Side-chain replacements in a nanobody designed against a bacterial microcompartment protein

Target, a bacterial microcompartment domain-containing protein from Poribacteria bacterium: MPIRVEIINAPTEGTIRRLCRRMRFSDQREREEILSRRWGAVALIQGQVAEIFAAADRAEKAADVVIHEIVGACPQHVVVMAIFGDTAAVQAAVQAALEEGR

Starting nanobody (VHH): QVQLVESGGGVVQPGRSLRLSCAASGSDFRILRVGWYRQAPGKQRELVASINIASGATNYADSVKGRFTISRDNSKNTMYLQMNSLKPEDTAVYYCYAIVQIVKSAFSSRIELYWGQGTQVTVSS

The predicted pose of the binder on its target:
């Protein structure tokens, strides 16, 4: 099953707040980082659990991005991750996420 | 939609060369990255080589560095993999892939991964 990617350029403040409602943060600094920065882009990557966790790891290693799982009404074993960063960083992260075997 | 067509596979003796080609066709897409994966029987698929279209930057698996060269011809939407000094360990089905951007609006796009059908490369005495 292929990984699906949607990219939102210059996301609105409303988009960021709606995404944050579906995240679980380890601490207050993680939440504040998401809400306080102006993000150039947000990518949503969707797929099977094992594939998406591996893809998110590749994305995080490839570029200066912040990644959070989007939790909620998820079909069996389908996961969504949100990748936040500058536009160039998000594009690099997404390309790494899609390239298997890196 | 995007279609990828590979060619150039075959059976060769160790130490010889092959050149693989991957031609992309279709409409309403922008290629961001192209490359090659390979899969030998009973093994995991592995990245062989890739090239970033905008920057020209290349990436190679350690097992092929110095022997394989990825290149492209932007005027023909064609990518090449020159495979020199072939070894039996290079035996695999080689798949071309492309990461493409499909623009949906000024503020939204979709990124998709496309695969070719594969071409067999066999290196044996």
């Amino acid at each position: 099953m292929p990984i699906r990617v949607e990219i939102i350029n210059a996301p609105t403040e409303g988009t960021i707040r709606r995404l944050c409602r579906r995240m679980r943060f380890s601490d207050q600094r993680e939440r504040e980082e998401i809400l306080s920065r102006r993000w150039g882009a947000v990518a949503l990557i969707q797929g099977q659990v094992a594939e998406i966790f591996a893809a998110a790891d590749r994305a995080e290693k490839a570029a200066d991005v912040v990644i959070h799982e989007i939790v909620g009404a998820c079909p069996q074993h389908v996961v969504v991750m949100a990748i936040f960063g500058d536009t160039a960083a998000v594009q690099a992260a997404v390309q790494a996420a899609l390239e298997e075997g890196r | 939609q995007v279609q990828l067509v590979e060619s150039g596979g075959g059976v060769v003796q160790p130490g010889r060369s092959l050149r693989l080609s991957c031609a992309a066709s279709g409409s309403d897409f922008r290629i961001l990255r192209v490359g090659w994966y390979r899969q030998a029987p009973g093994k995991q698929r592995e990245l062989v080589a890739s090239i970033n279209i905008a920057s020209g930057a290349t990436n190679y698996a350690d097992s092929v560095k110095g022997r394989f060269t990825i290149s492209r011809d932007n005027s023909k939407n064609t990518m090449y993999l020159q495979m020199n000094s072939l070894k039996p360990e290079d035996t695999a089905v080689y798949y071309c892939y492309a990461i493409v951007q499909i623009v949906k609006s000024a503020f939204s796009s979709r990124i998709e991964l496309y695969w070719g059908q594969g071409t067999q490369v066999t290196v044996s005495s």

The site on the target comprises a strand from Val5 to Asn9, a helical face bearing Gln91, Val94, Gln95, Leu98 and Glu99, and the loop residues Ala10 and Glu100 to Arg102. The starting nanobody has no reliable placement on the target. Each chain is numbered sequentially, without an antibody numbering scheme. All structures are modeled, and the effects on binding are estimates that no experiment has tested. Each step makes replacements in the template, the best nanobody so far.

1. Lysine in place of Arg33 in CDR1, with serine in place of Arg110 in CDR3, leaves predicted affinity about level. The variant can be placed on the target, with Lys33 forming a salt bridge to target Glu99 and Ser110 hydrogen bonding to the backbone of target Val5. These contacts bring no clear advantage, and the starting design remains the template.

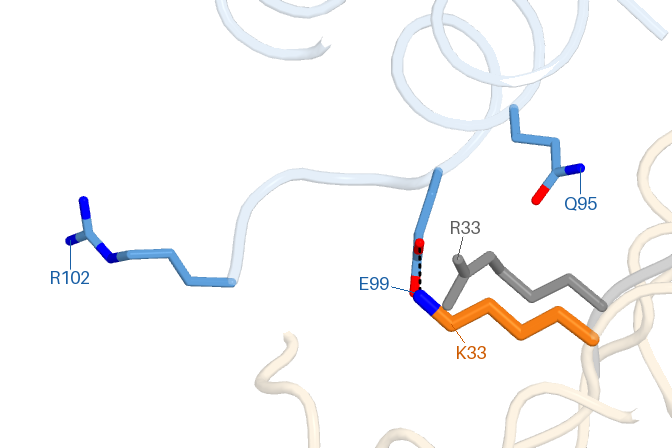
Lysine in place of Arg33 near target Gln95, Glu99 and Arg102, with the old side chain gray, the new one orange and target residues blue. Only one of the repeated predictions is pictured each time, with dashes for its possible hydrogen bonds; the description keeps to bonds found in a majority of the models.

2. Tyrosines in place of Asn52 in CDR2 and Phe107 in CDR3 give a predicted loss. Both replacements add bulk, but neither template nor variant has a dependable binding geometry, so no contact explains the result.

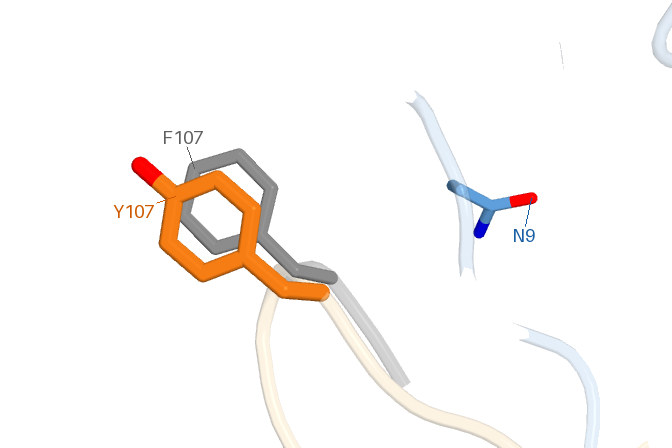
Tyrosine in place of Phe107, beside target Asn9.

3. With leucine in place of Gln101 in CDR3, predicted affinity falls. The replacement trades a hydrogen-bonding amide for a branched hydrocarbon. The position may prefer a polar group, although the placement remains too uncertain to identify a partner.

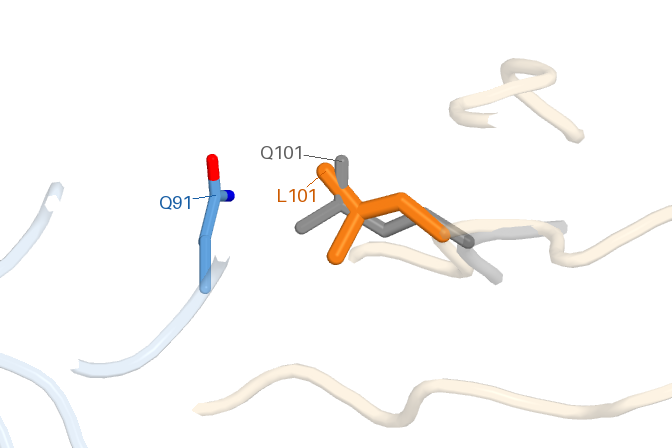
Leucine in place of Gln101, beside target Gln91.

4. Glutamate in place of Arg33 and arginine in place of Tyr97 in CDR3 are together predicted to destabilize the complex. One reverses a charge and the other puts a charge where an aromatic ring was. Without a reliable model of the interface, the cause stays open, and neither is kept.

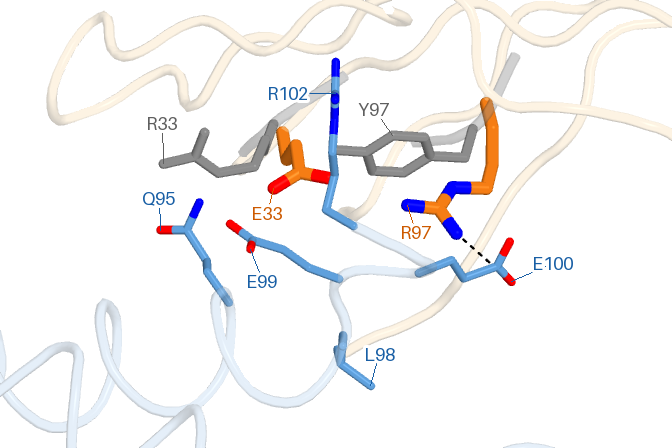
Glutamate in place of Arg33 and arginine in place of Tyr97, near target Gln95, Leu98, Glu99 and Arg102.

5. Methionine in place of Ile111 and lysine in place of Leu113, both in CDR3, produce a predicted gain. The nanobody now takes a defined position. Met111 lies between the target's strand and helix, against Val5, Ile7, Gln91, Val94, Gln95 and Leu98. Lys113 rests on target Leu98 and hydrogen bonds to its backbone. Flexible methionine plausibly suits this largely nonpolar groove, while lysine offers a donor that leucine lacks to carbonyls at the helix end. Their contributions cannot be separated, and both enter the template.

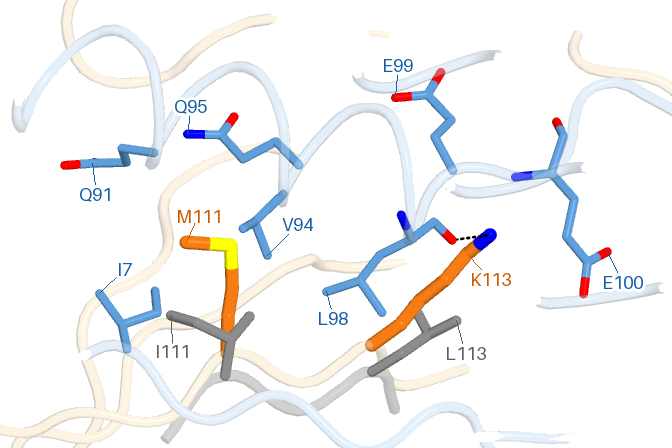
Methionine in place of Ile111 and lysine in place of Leu113, with target Ile7, Val94, Leu98 and Glu99.

6. Tyrosine in place of Met111 causes a large predicted loss. The contacts of methionine with both strand and helix give way to an uncertain placement of the whole nanobody. The groove probably cannot accommodate a broad, rigid ring with a polar tip.

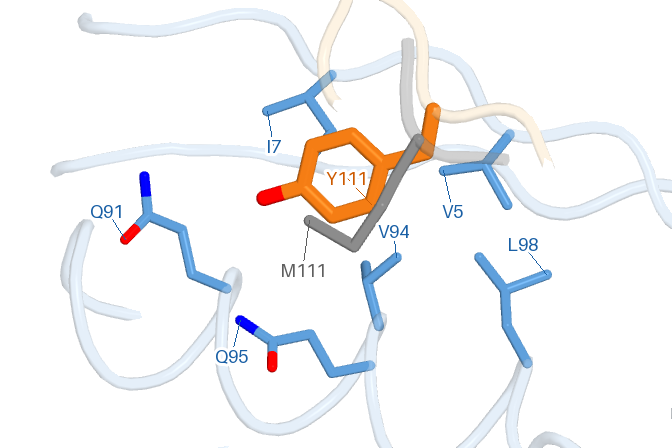
Tyrosine in place of Met111, among target Val5, Ile7, Val94 and Leu98.

7. A variant with tyrosine in place of Phe107, leucine in place of Glu112 and arginine in place of Lys113 comes out behind in the prediction. In the template, Phe107 pairs its backbone with target Asn9 and leans on target Ala10, Glu112 only grazes target Leu98, and Lys113 bonds to that residue's backbone. The variant has no settled position, and any of the three replacements could be responsible.

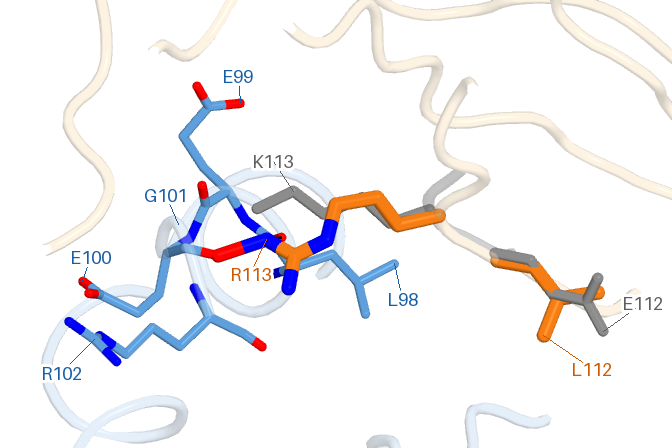
Arginine in place of Lys113 and leucine in place of Glu112, beside target Leu98 through Arg102.

8. The predicted effect of alanine in place of Ser109 and valine in place of Met111 is roughly neutral. Residue 109 keeps its backbone hydrogen bond to target Ile7, which needs no serine hydroxyl. Val111 gives up target Gln91 and Gln95 but retains the groove's nonpolar residues and pairs its backbone with target Val5. Binder Asn52 also gains a hydrogen bond to target Gln95. A smaller aliphatic residue thus appears tolerable at 111, though the template is unchanged.

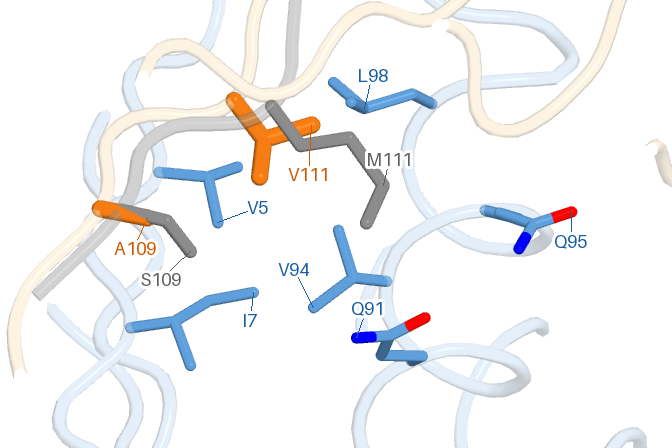
Valine in place of Met111 and alanine in place of Ser109, with target Val5, Ile7, Val94 and Leu98.

9. Predicted affinity rises with threonine in place of Phe29 and tyrosines in place of Ser108 and Ser109. Residue 29, in CDR1, makes no persistent target contact in either form. Whereas Ser108 only brushes the strand, Tyr108 packs against target Ile8. Tyr109 keeps the backbone bond to target Ile7 and adds packing against target Ile7 and Asn9. Broader coverage of the strand may outweigh the loss of the salt bridge from binder Lys104 to target Glu6 and of the contact between Met111 and target Leu98. All three replacements are carried forward.

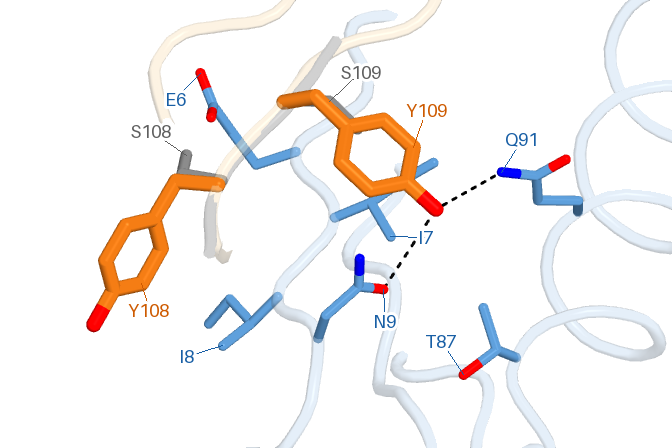
Tyrosines in place of Ser108 and Ser109, along target Glu6 through Asn9.

10. Tyrosine in place of Ile99 in CDR3 has a strongly negative predicted effect. Isoleucine sits against Gln95 and Leu98 of the target helix, and with tyrosine the complex is no longer modeled reliably. The ring is probably too large for this space.

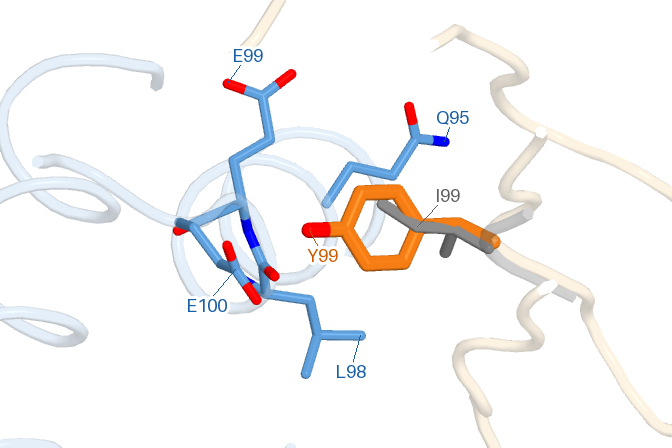
Tyrosine in place of Ile99, facing target Gln95, Leu98 and Glu99.

11. Predicted affinity falls sharply with valine in place of Leu32, lysine in place of Tyr108 and valine in place of Tyr109. Residue 32 in CDR1 still meets target Gln95. Lys108, however, loses the packing against target Ile8, and Val109 holds target Ile7 but no longer reaches Asn9. Met111 exchanges target Gln91 for Leu98. Removing both rings from the strand is a plausible cause, although no replacement is isolated.

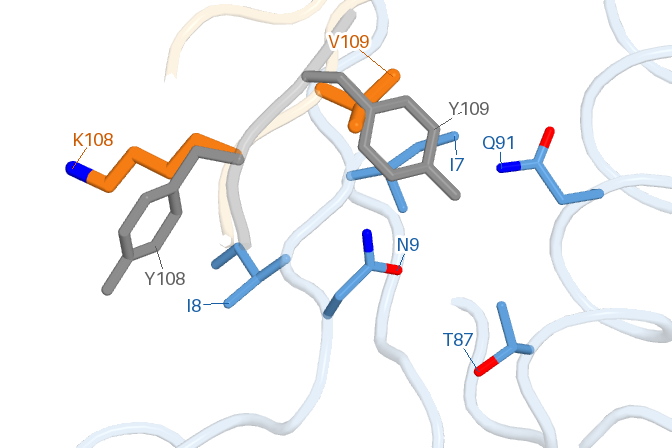
Valine in place of Tyr109 and lysine in place of Tyr108, near target Ile7, Ile8 and Asn9.

12. Asparagine in place of Arg110 makes little difference to the prediction. Arginine lies against target Val5 and Glu6, whereas the shorter asparagine only skims Val5. The return of the Lys104 salt bridge to target Glu6 and of Met111 packing against target Leu98 may compensate. The template keeps arginine.

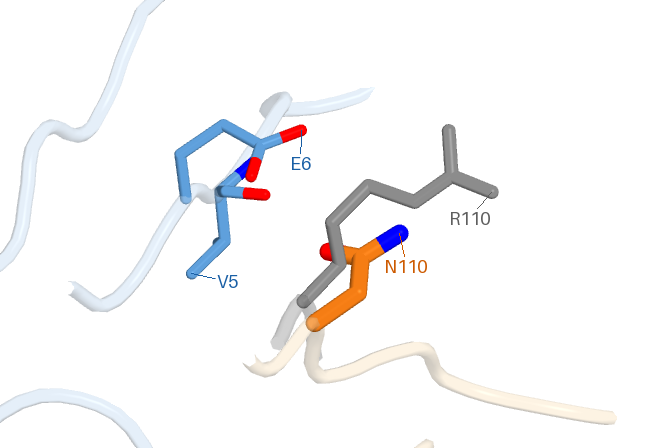
Asparagine in place of Arg110, beside target Val5 and Glu6.

13. Threonine in place of Ala106, phenylalanine in place of Tyr108 and valine in place of Arg110 bring a large predicted loss. Residue 106 remains marginal to target Asn9, Phe108 packs against target Glu6 and Ile8, and Val110 touches the strand only lightly. Binder Leu32 gains target Gln91. Since reduced contact at 110 is tolerated in step 12, these changes do not readily explain the size of the loss.

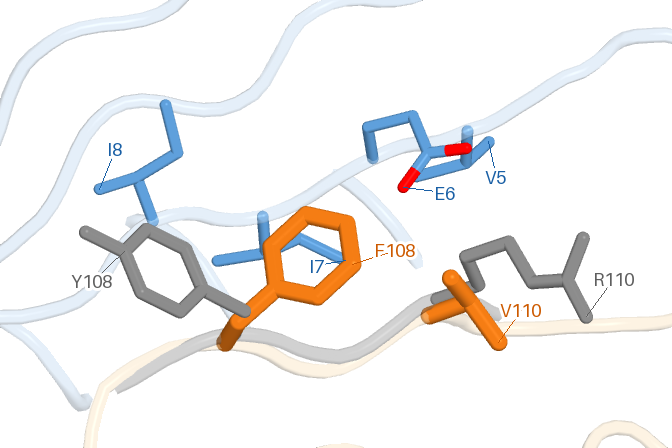
Phenylalanine in place of Tyr108 and valine in place of Arg110, along target Val5 through Ile8.

14. Tyrosine in place of Phe107, made alone, leaves predicted affinity essentially unchanged. The backbone bond to target Asn9 and the contact with target Ala10 persist, while packing against Asn9 drops away. The hydroxyl appears to add little, and phenylalanine stays.

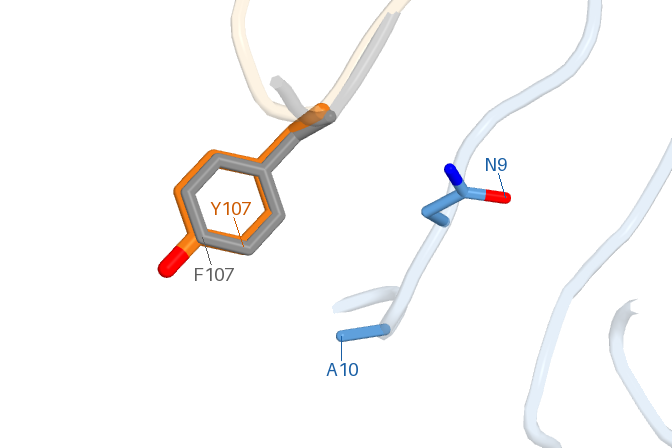
Tyrosine in place of Phe107, with target Asn9 and Ala10.

15. Asparagine in place of Ala106, with tyrosine in place of Lys113, is predicted to destabilize the complex substantially. Residue 106 still scarcely reaches target Asn9. Lys113 hydrogen bonds to the backbones of target Leu98, Glu99 and Gly101, and tyrosine keeps the bonds to Leu98 and Glu99 but loses Gly101. A compact ammonium group may suit these clustered carbonyls better than a phenol, though an effect of Asn106 is not excluded. Restored contacts from Lys104 to target Glu6 and from Met111 to target Leu98 do not make up the difference.

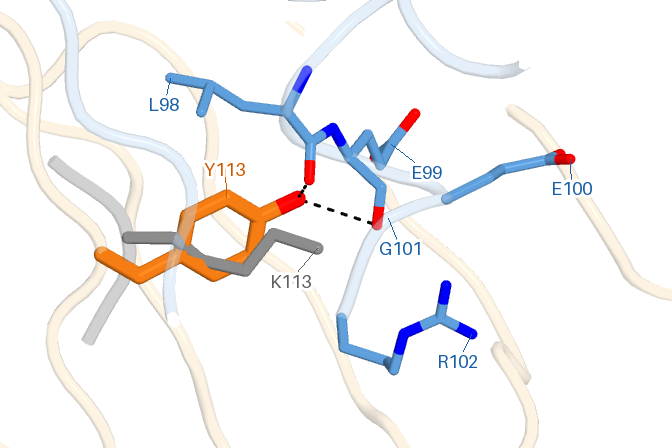
Tyrosine in place of Lys113, beside target Leu98 through Arg102.

16. With threonine in place of Ile99, histidine in place of Phe107 and leucine in place of Tyr108, the design comes out far behind in the prediction. The original residues engage the target at Gln95 and Leu98, at Asn9 and Ala10, and at Ile8, respectively. The variant cannot be placed with confidence, perhaps because packing on helix and strand is disturbed at once.

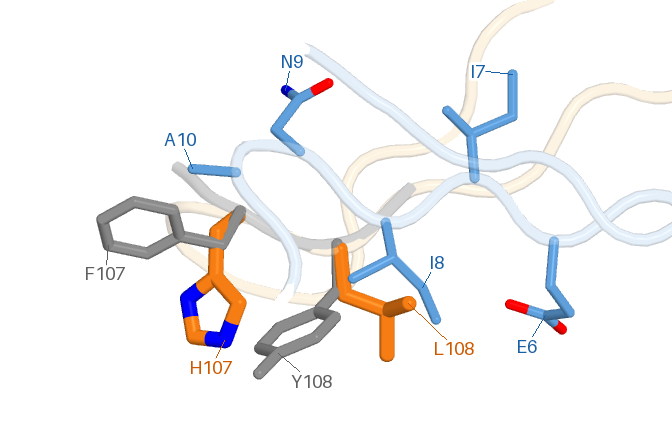
Histidine in place of Phe107 and leucine in place of Tyr108, along target Glu6 through Ala10.

17. Phenylalanine in place of Tyr109 is about even with the template in the prediction. It preserves the backbone bond to target Ile7 and the packing against target Asn9. Packing against Ile7 is lost, while Met111 regains target Leu98. The hydroxyl seems dispensable here, but the template retains tyrosine.

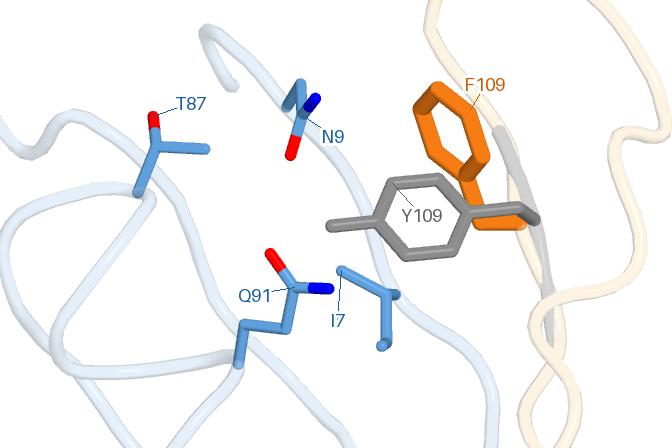
Phenylalanine in place of Tyr109, near target Ile7, Asn9, Thr87 and Gln91.

18. Lysine in place of Gln101 yields a large predicted gain. Glutamine makes only glancing contact with target Gln91, whereas lysine hydrogen bonds to it. Binder Leu32 now also packs against Gln91, and Met111 trades target Ile7 for Leu98. A longer hydrogen-bond donor probably reaches the helix more easily, consistent with the predicted loss for leucine in the starting design. The replacement is kept.

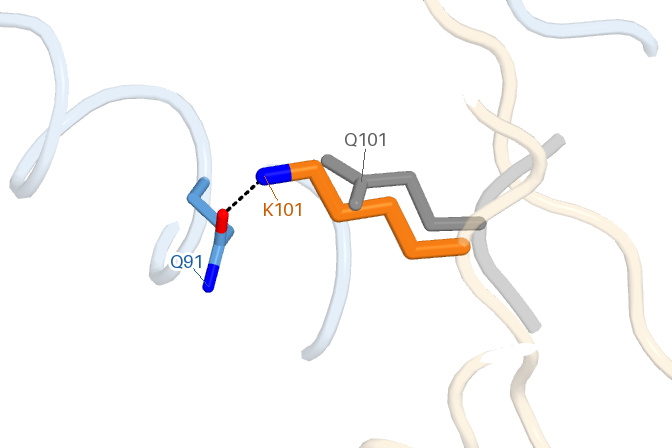
Lysine in place of Gln101, beside target Gln91.

The best design combines the replacements of steps 5, 9 and 18, carrying Thr29, Lys101, Tyr108, Tyr109, Met111 and Lys113. It comes out far ahead of the starting nanobody in the prediction, with a confidently modeled interface.

Final sequence: QVQLVESGGGVVQPGRSLRLSCAASGSDTRILRVGWYRQAPGKQRELVASINIASGATNYADSVKGRFTISRDNSKNTMYLQMNSLKPEDTAVYYCYAIVKIVKSAFYYRMEKYWGQGTQVTVSS

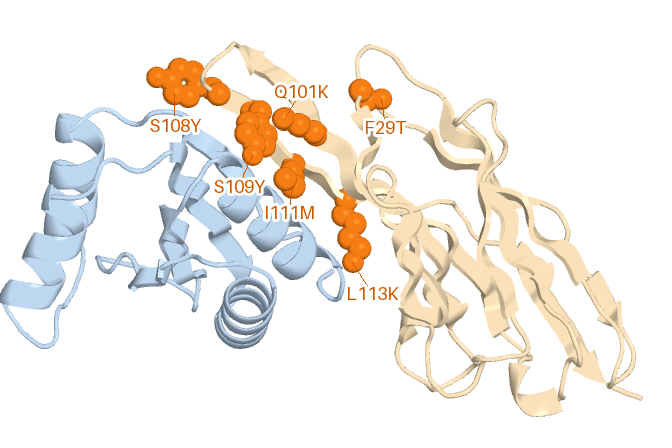
The whole final complex, with the target pale blue, the binder pale orange and side chains that differ from the start as orange spheres.

The predictions favor a binder whose CDR3 pairs with the target strand while engaging the adjacent helix. Along the strand, the backbones of binder residues 107 and 109 bond to target Asn9 and Ile7. Phenylalanine or tyrosine serves at either position, Tyr108 covers target Ile8, and Lys104 forms a salt bridge with target Glu6. Toward the helix, the favored side chains are aliphatic at 99 and 111, with lysine at 101 for target Gln91 and lysine at 113 for the backbone at the helix end. Target Glu99 is held by a salt bridge from binder Arg33, hydrogen bonds from Tyr37, Ser50 and Tyr97, and packing from Leu47, although none of these is varied alone.

The predictions most clearly disfavor tyrosine at binder positions 99 and 111 and, less strongly, leucine at 101. Every variant that gives up Tyr108 or Lys113 also shows a predicted loss, but always alongside other replacements, so the case for keeping those two is less direct.